Biochemist: The target is a cysteine rich repeat protein from Pseudomonadota, possibly a single domain: MTRFLFAVVPLVLLTSAASAQQQGRDACSRDASRFCRAHLSEGDQVVLACLKEHRSRLSKACQQTLADHGQ

The starting binder is a nanobody: QVQLQESGGGLVQAGGSLRLSCAASGNIGVIIAMGWYRQAPGKERELVAGIDYLGSIKYADSVKGRFTISRDNAKNTVYLQMNSLKPEDTAVYYCAVLVLRFLGRESFKRYWGQGTQVTVSS

Computed backbone of the complex, before any changes:
Amino acid sequence: MTRFLFAVVPLVLLTSAASAQQQGRDACSRDASRFCRAHLSEGDQVVLACLKEHRSRLSKACQQTLADHGQ
Amino acid sequence: QVQLQESGGGLVQAGGSLRLSCAASGNIGVIIAMGWYRQAPGKERELVAGIDYLGSIKYADSVKGRFTISRDNAKNTVYLQMNSLKPEDTAVYYCAVLVLRFLGRESFKRYWGQGTQVTVSS
Repeated sequence: MTRFLFAVVPLVLLTSAASAQQQGRDACSRDASRFCRAHLSEGDQVVLACLKEHRSRLSKACQQTLADHGQ
Repeated sequence: QVQLQESGGGLVQAGGSLRLSCAASGNIGVIIAMGWYRQAPGKERELVAGIDYLGSIKYADSVKGRFTISRDNAKNTVYLQMNSLKPEDTAVYYCAVLVLRFLGRESFKRYWGQGTQVTVSS
């Protein structure tokens, strides 16, 4: 009678600067869809302005991403 | 650079159907929104249908109930199923994507396909 055991192996995630940048972009993409949905079919600068207007409500990752890029 | 490959346009009789496809390729980054716009001669380009990063969908009032947008995230591809076509749907249809780009460049950039002609004869 064969019993299989599920072992939880902790995955050590090795994050790079490129992976961290992708996570920041994903966070801002979610926040744009949440707070700026009406502007997604409008001009490119309108979406950025909308995110800045809603800065205090953005996820921390998106806030940091904007700050890291001088926004 | 992002390239958009559109297909599926053509000539169809009123009441017919067409399915448009648009595949995005290149240095995409993160696609925030994908959609379809159209422009008839002498008119401004208008949004027909869009789908955002969270899957929320928007349609122009003139196409609701007749057109369906969908996407395949694994292929970065968006589709427009156009049913019950009318002569007033005749236009050049453009695929568009809004992406969040890399640092030190424009934060958001919209890319456009070359357009595909849809002609609906009465």

Where do they meet?

Structural biologist: On a mostly helical target surface running from Q22 to L51, with more around T65 and H69. Numbering is sequential along each chain, not an antibody scheme. All structures and outcomes here are computed rather than measured.

Biochemist: Binder Y53, in CDR2, hydrogen bonds to target D26 and rests against S29 and R30. Does Y53W make a better or worse binder?

Structural biologist: A far worse one, by prediction. No reliable bound arrangement emerges, perhaps because the larger indole cannot fit against this helix.

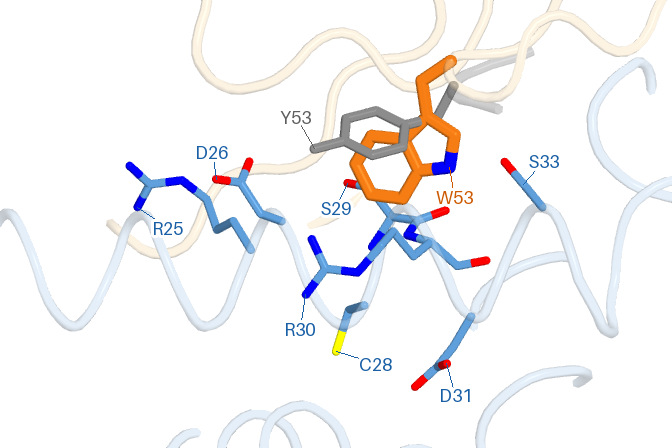
Y53W overlaid on the earlier pose near target D26, S29 and R30, with the old side chain gray, the new orange and target residues blue. The close-ups each come from a single predicted structure, whose polar contacts are dashed; the text goes by what most predictions agree on, which may be fewer bonds.

Biochemist: S107 in CDR3 touches target L48. Would S107L hurt binding?

Structural biologist: No, the prediction shows no real effect. Leucine meets target H69 and Q71 instead, while binder L98 leaves target L40, so gains may offset losses. Serine stays.

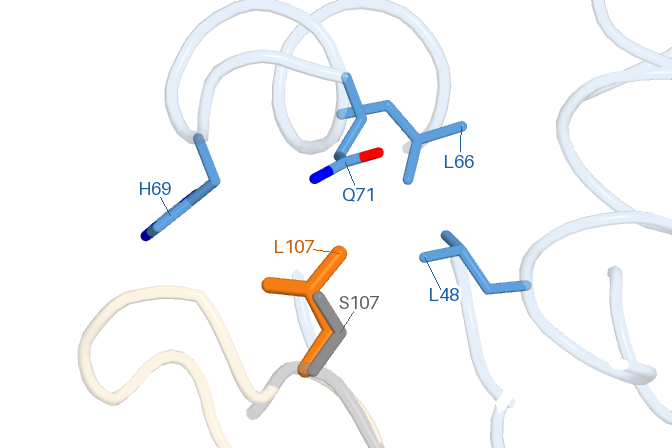
S107L with target L48, H69 and Q71.

Biochemist: D52 in CDR2 forms a salt bridge with target R37 and touches S33 and L40. Which way does D52G push binding?

Structural biologist: Sharply downward in the model, with no convincing complex. Glycine removes both charge and packing, which probably anchor this loop.

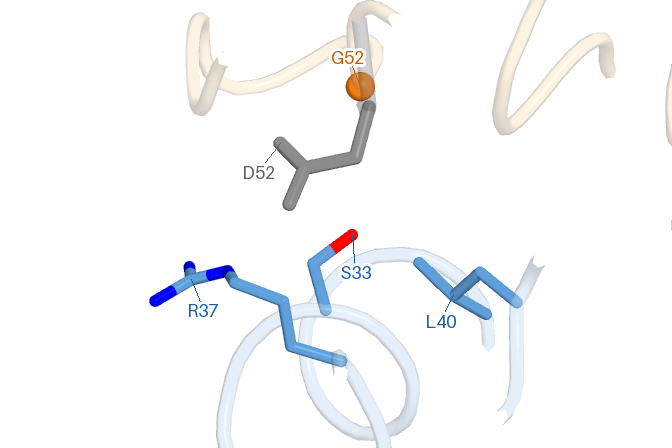
D52G overlaid on the earlier pose near target S33, R37 and L40.

Biochemist: S56, also in CDR2, lies against target R37 and hydrogen bonds to it. What's the outcome of S56G?

Structural biologist: A predicted improvement, making this the running best. Glycine only grazes R37, and binder L98 loses target L40. The contacts don't explain the gain; glycine's backbone freedom may ease the turn.

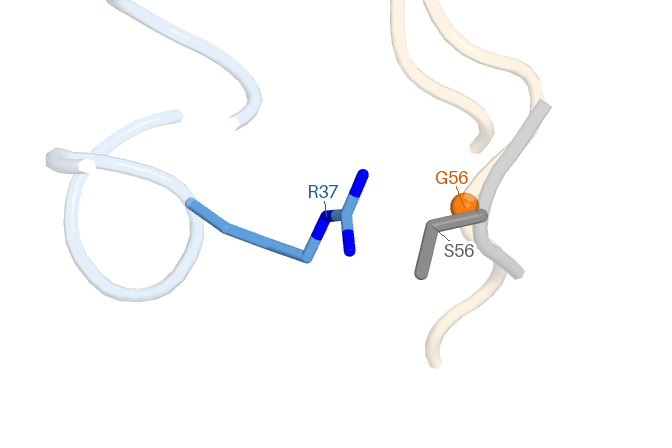
S56G beside target R37.

Biochemist: With S56G in place, F102 in CDR3 sits against target T65 and H69. Is the F102L variant an improvement?

Structural biologist: No, a predicted regression. Leucine reaches the same residues, but may cover them less well than a flat aromatic ring does.

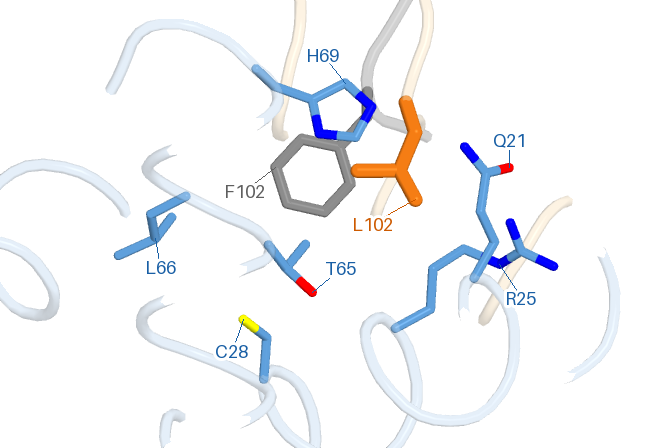
F102L with target T65, L66 and H69.

Biochemist: L100 in CDR3 leans on target R25. Does L100V give a better or worse binder?

Structural biologist: A better one in the model, so it joins S56G. Valine keeps R25, while binder I32 gains target L40 and binder F102 gains target C28. The shorter side chain seemingly lets its neighbors settle closer.

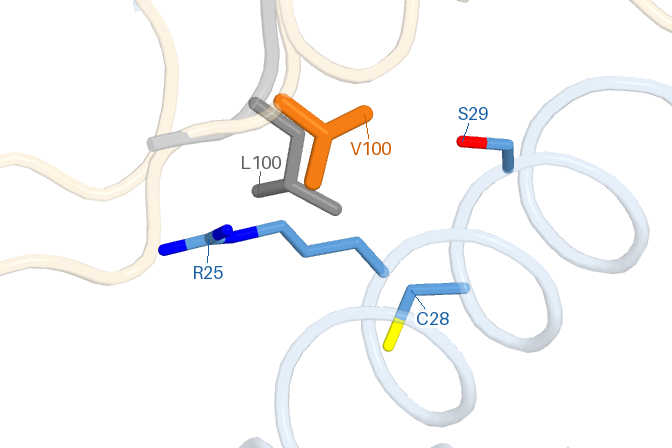
L100V with target R25, C28 and S29.

Biochemist: Binder F102 now touches target C28, T65, L66 and H69, and its backbone hydrogen bonds to H69. Would F102N hurt?

Structural biologist: Yes, it's predicted to hurt badly, leaving no dependable binding geometry. Small, polar asparagine probably cannot replace the ring's broad nonpolar surface, which leucine partly supplies.

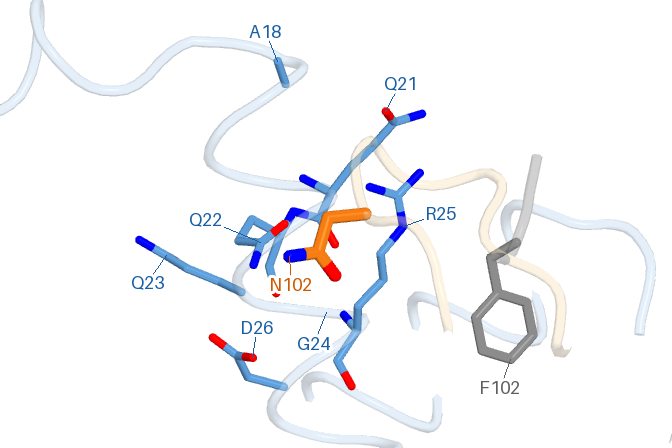
F102N overlaid on the earlier pose, with target Q21, Q22 and R25.

Biochemist: Binder V100 contacts only target R25. In which direction does V100F push binding?

Structural biologist: Downward, as modelled. The ring adds target C28 and T65, but binder F102 loses C28 and its bond to H69, and binder Y37 stops packing against target S41. Bulk here apparently displaces neighbors, consistent with valine beating leucine.

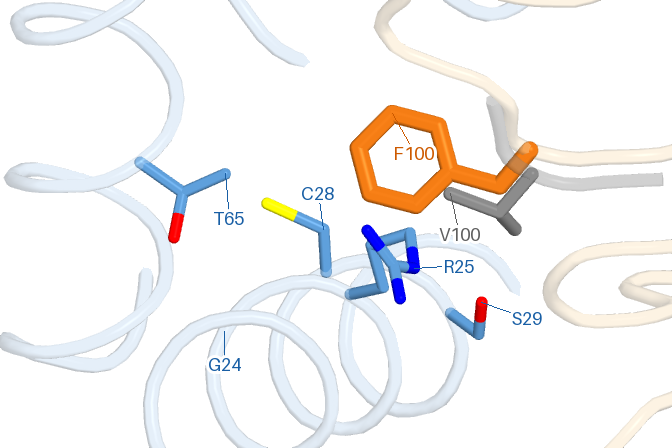
V100F with target R25, C28 and T65.

Biochemist: A33 in CDR1 nestles against target L40. What comes of A33R?

Structural biologist: A large predicted reduction in binding. Arginine finds no stable partner. Binder Y37 loses its packing with target S41, binder F102 its bond to H69, and binder R110 its salt bridge to D44. A long, charged residue beside that leucine likely pries the interface apart.

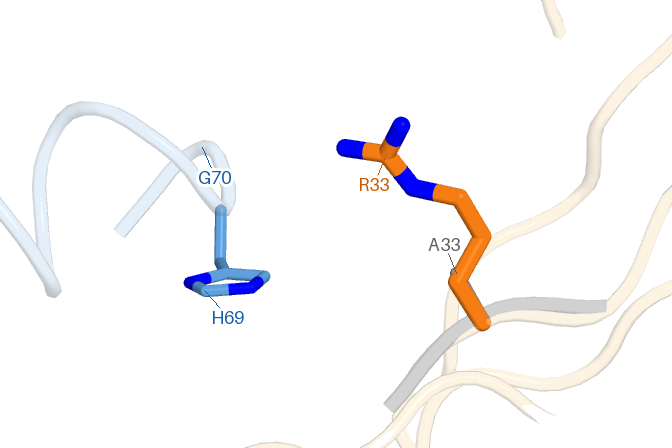
A33R with the old binder overlaid on the new pose, near target H69 and G70.

Biochemist: V30 in CDR1 touches target R25. Does V30I improve binding?

Structural biologist: No, predicted binding is neither better nor worse, so valine stays. Isoleucine also reaches target Q22 and D26, but extra hydrocarbon presumably offers these polar residues little.

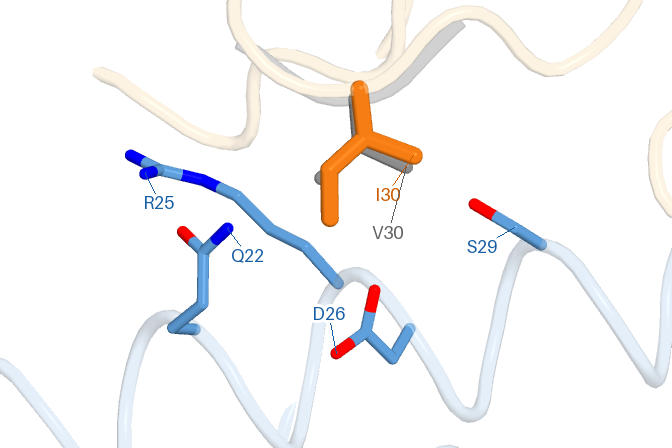
V30I with target Q22, R25 and D26.

Biochemist: Binder Y53 lies along target D26, S29 and R30, hydrogen bonding to D26 and, through its backbone, S33. Is Y53Q better or worse?

Structural biologist: Worse, by prediction. Glutamine hydrogen bonds to target S29 and keeps R30, but gives up D26 and S33. Binder L54 loses target R30, although binder L98 and V100 gain target L40 and S29 respectively. Tyrosine's ring seems to fit better than either a flexible amide or a larger indole.

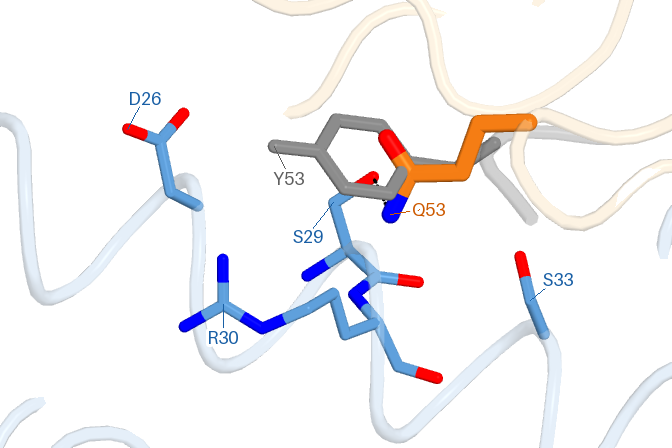
Y53Q with target D26, S29, R30 and S33.

Biochemist: F108 in CDR3 sits among target V47, L48 and L51. Would F108Y hurt how the binder sticks?

Structural biologist: Yes, it's expected to hurt greatly. Tyrosine keeps those partners, though binder Y37 loses its packing with target S41. The likely cost is burying a hydroxyl in a greasy patch, where it sheds water without gaining a hydrogen bond.

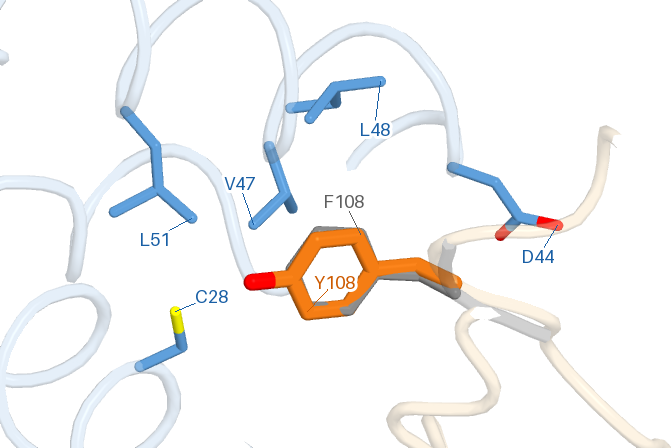
F108Y with target V47, L48 and L51.

Biochemist: R101 in CDR3 hydrogen bonds through its backbone to target R25. Where does R101L push binding?

Structural biologist: Nowhere; predicted binding stays put, and the edit isn't kept. The bond survives, as it needs no particular side chain, which probably explains the tolerance.

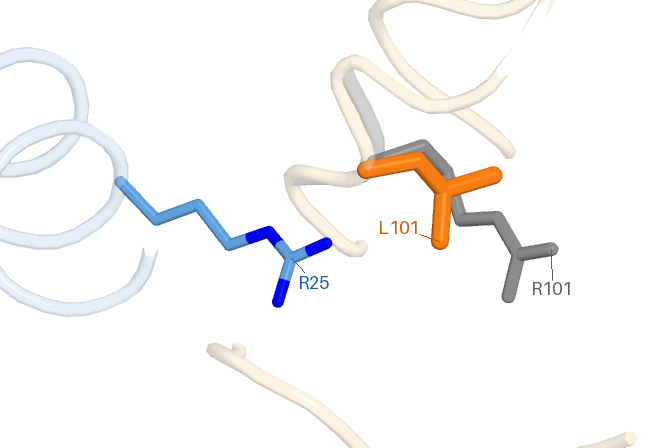
R101L beside target R25.

Biochemist: L54 in CDR2 covers target R30, S33 and R34. What's the outcome of L54S?

Structural biologist: A reduction in computed binding. Serine makes only a backbone hydrogen bond to target S33. It is probably too short to lie along the arginines' nonpolar stems as leucine does.

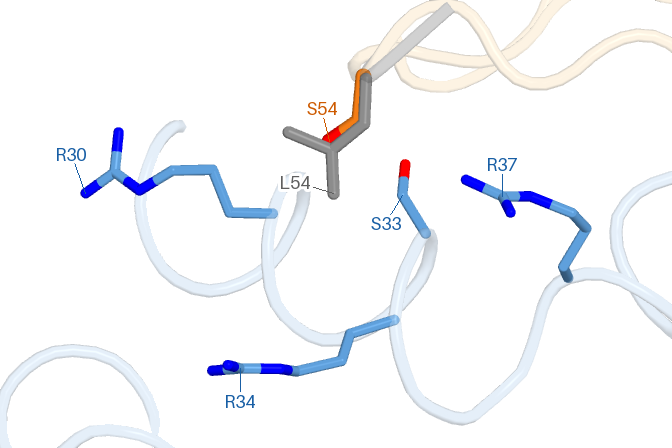
L54S with target R30, S33 and R34.

Biochemist: R110 in CDR3 hydrogen bonds to the target backbone at L40 and E42, touches S41, and holds D44 through a salt bridge and a backbone hydrogen bond. Is R110P an improvement?

Structural biologist: No, a severe predicted regression, with no trustworthy complex. Proline lacks both the charged group and the backbone NH, so that network presumably collapses.

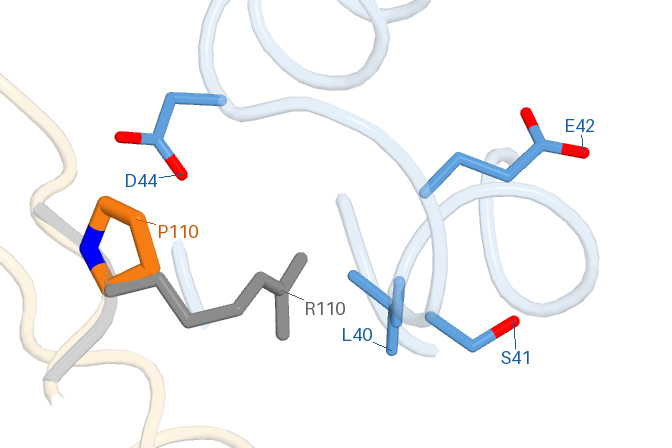
R110P overlaid on the earlier pose near target L40, S41, E42 and D44.

Biochemist: Binder V30 still rests on target R25. Does V30S make the binder better or worse?

Structural biologist: Better in the prediction, and it joins the running best. Serine keeps R25 and hydrogen bonds to target D26 and S29, while the backbone of binder G29 bonds to target Q22. Binder Y53 loses its bond to D26, and binder F102 loses C28 and its bond to H69. The new polar pairing, unavailable to valine or isoleucine, apparently outweighs those losses.

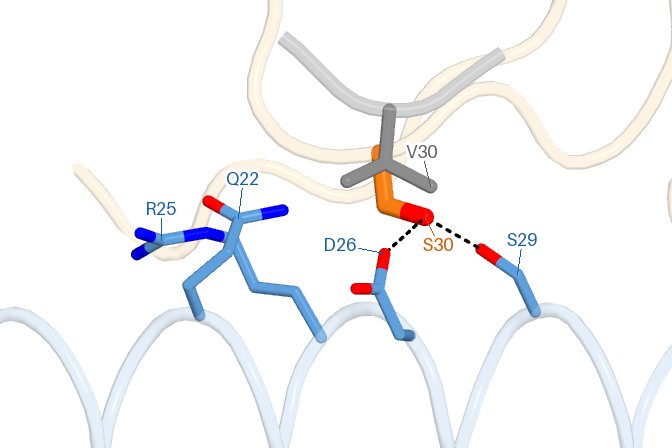
V30S with target Q22, R25, D26 and S29.

Biochemist: Which design is best overall?

Structural biologist: The one carrying V30S, S56G and L100V. It is predicted to bind far better than the start, with a confidently modelled interface. Its sequence is: QVQLQESGGGLVQAGGSLRLSCAASGNIGSIIAMGWYRQAPGKERELVAGIDYLGGIKYADSVKGRFTISRDNAKNTVYLQMNSLKPEDTAVYYCAVLVVRFLGRESFKRYWGQGTQVTVSS

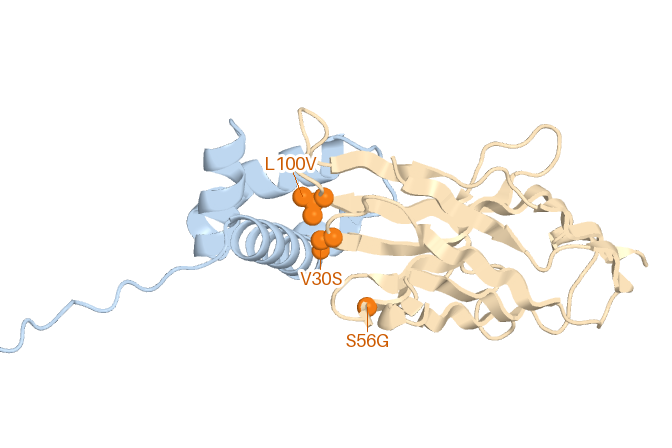
The whole final complex, target pale blue and binder pale orange, with the side chains changed by V30S, S56G and L100V as orange spheres.

Biochemist: So what does this target want from a binder?

Structural biologist: The predictions favor two charged anchors: binder D52 against target R37, and binder R110 along the target's L40 to D44 stretch. They favor phenylalanine at binder 108 for the target's V47, L48 and L51 patch, and at binder 102 for T65, L66 and H69. Along the helix around target R30, they prefer the binder's Y53 and L54, with a small hydrogen bonding residue at binder 30. Compact residues suit binder 33, 56 and 100, while 101 and 107 tolerate leucine without benefit.

They disfavor stripping the anchors, adding bulk at binder 33, 53 or 100, trimming the packing at 53, 54 or 102, and putting a hydroxyl on the ring at 108.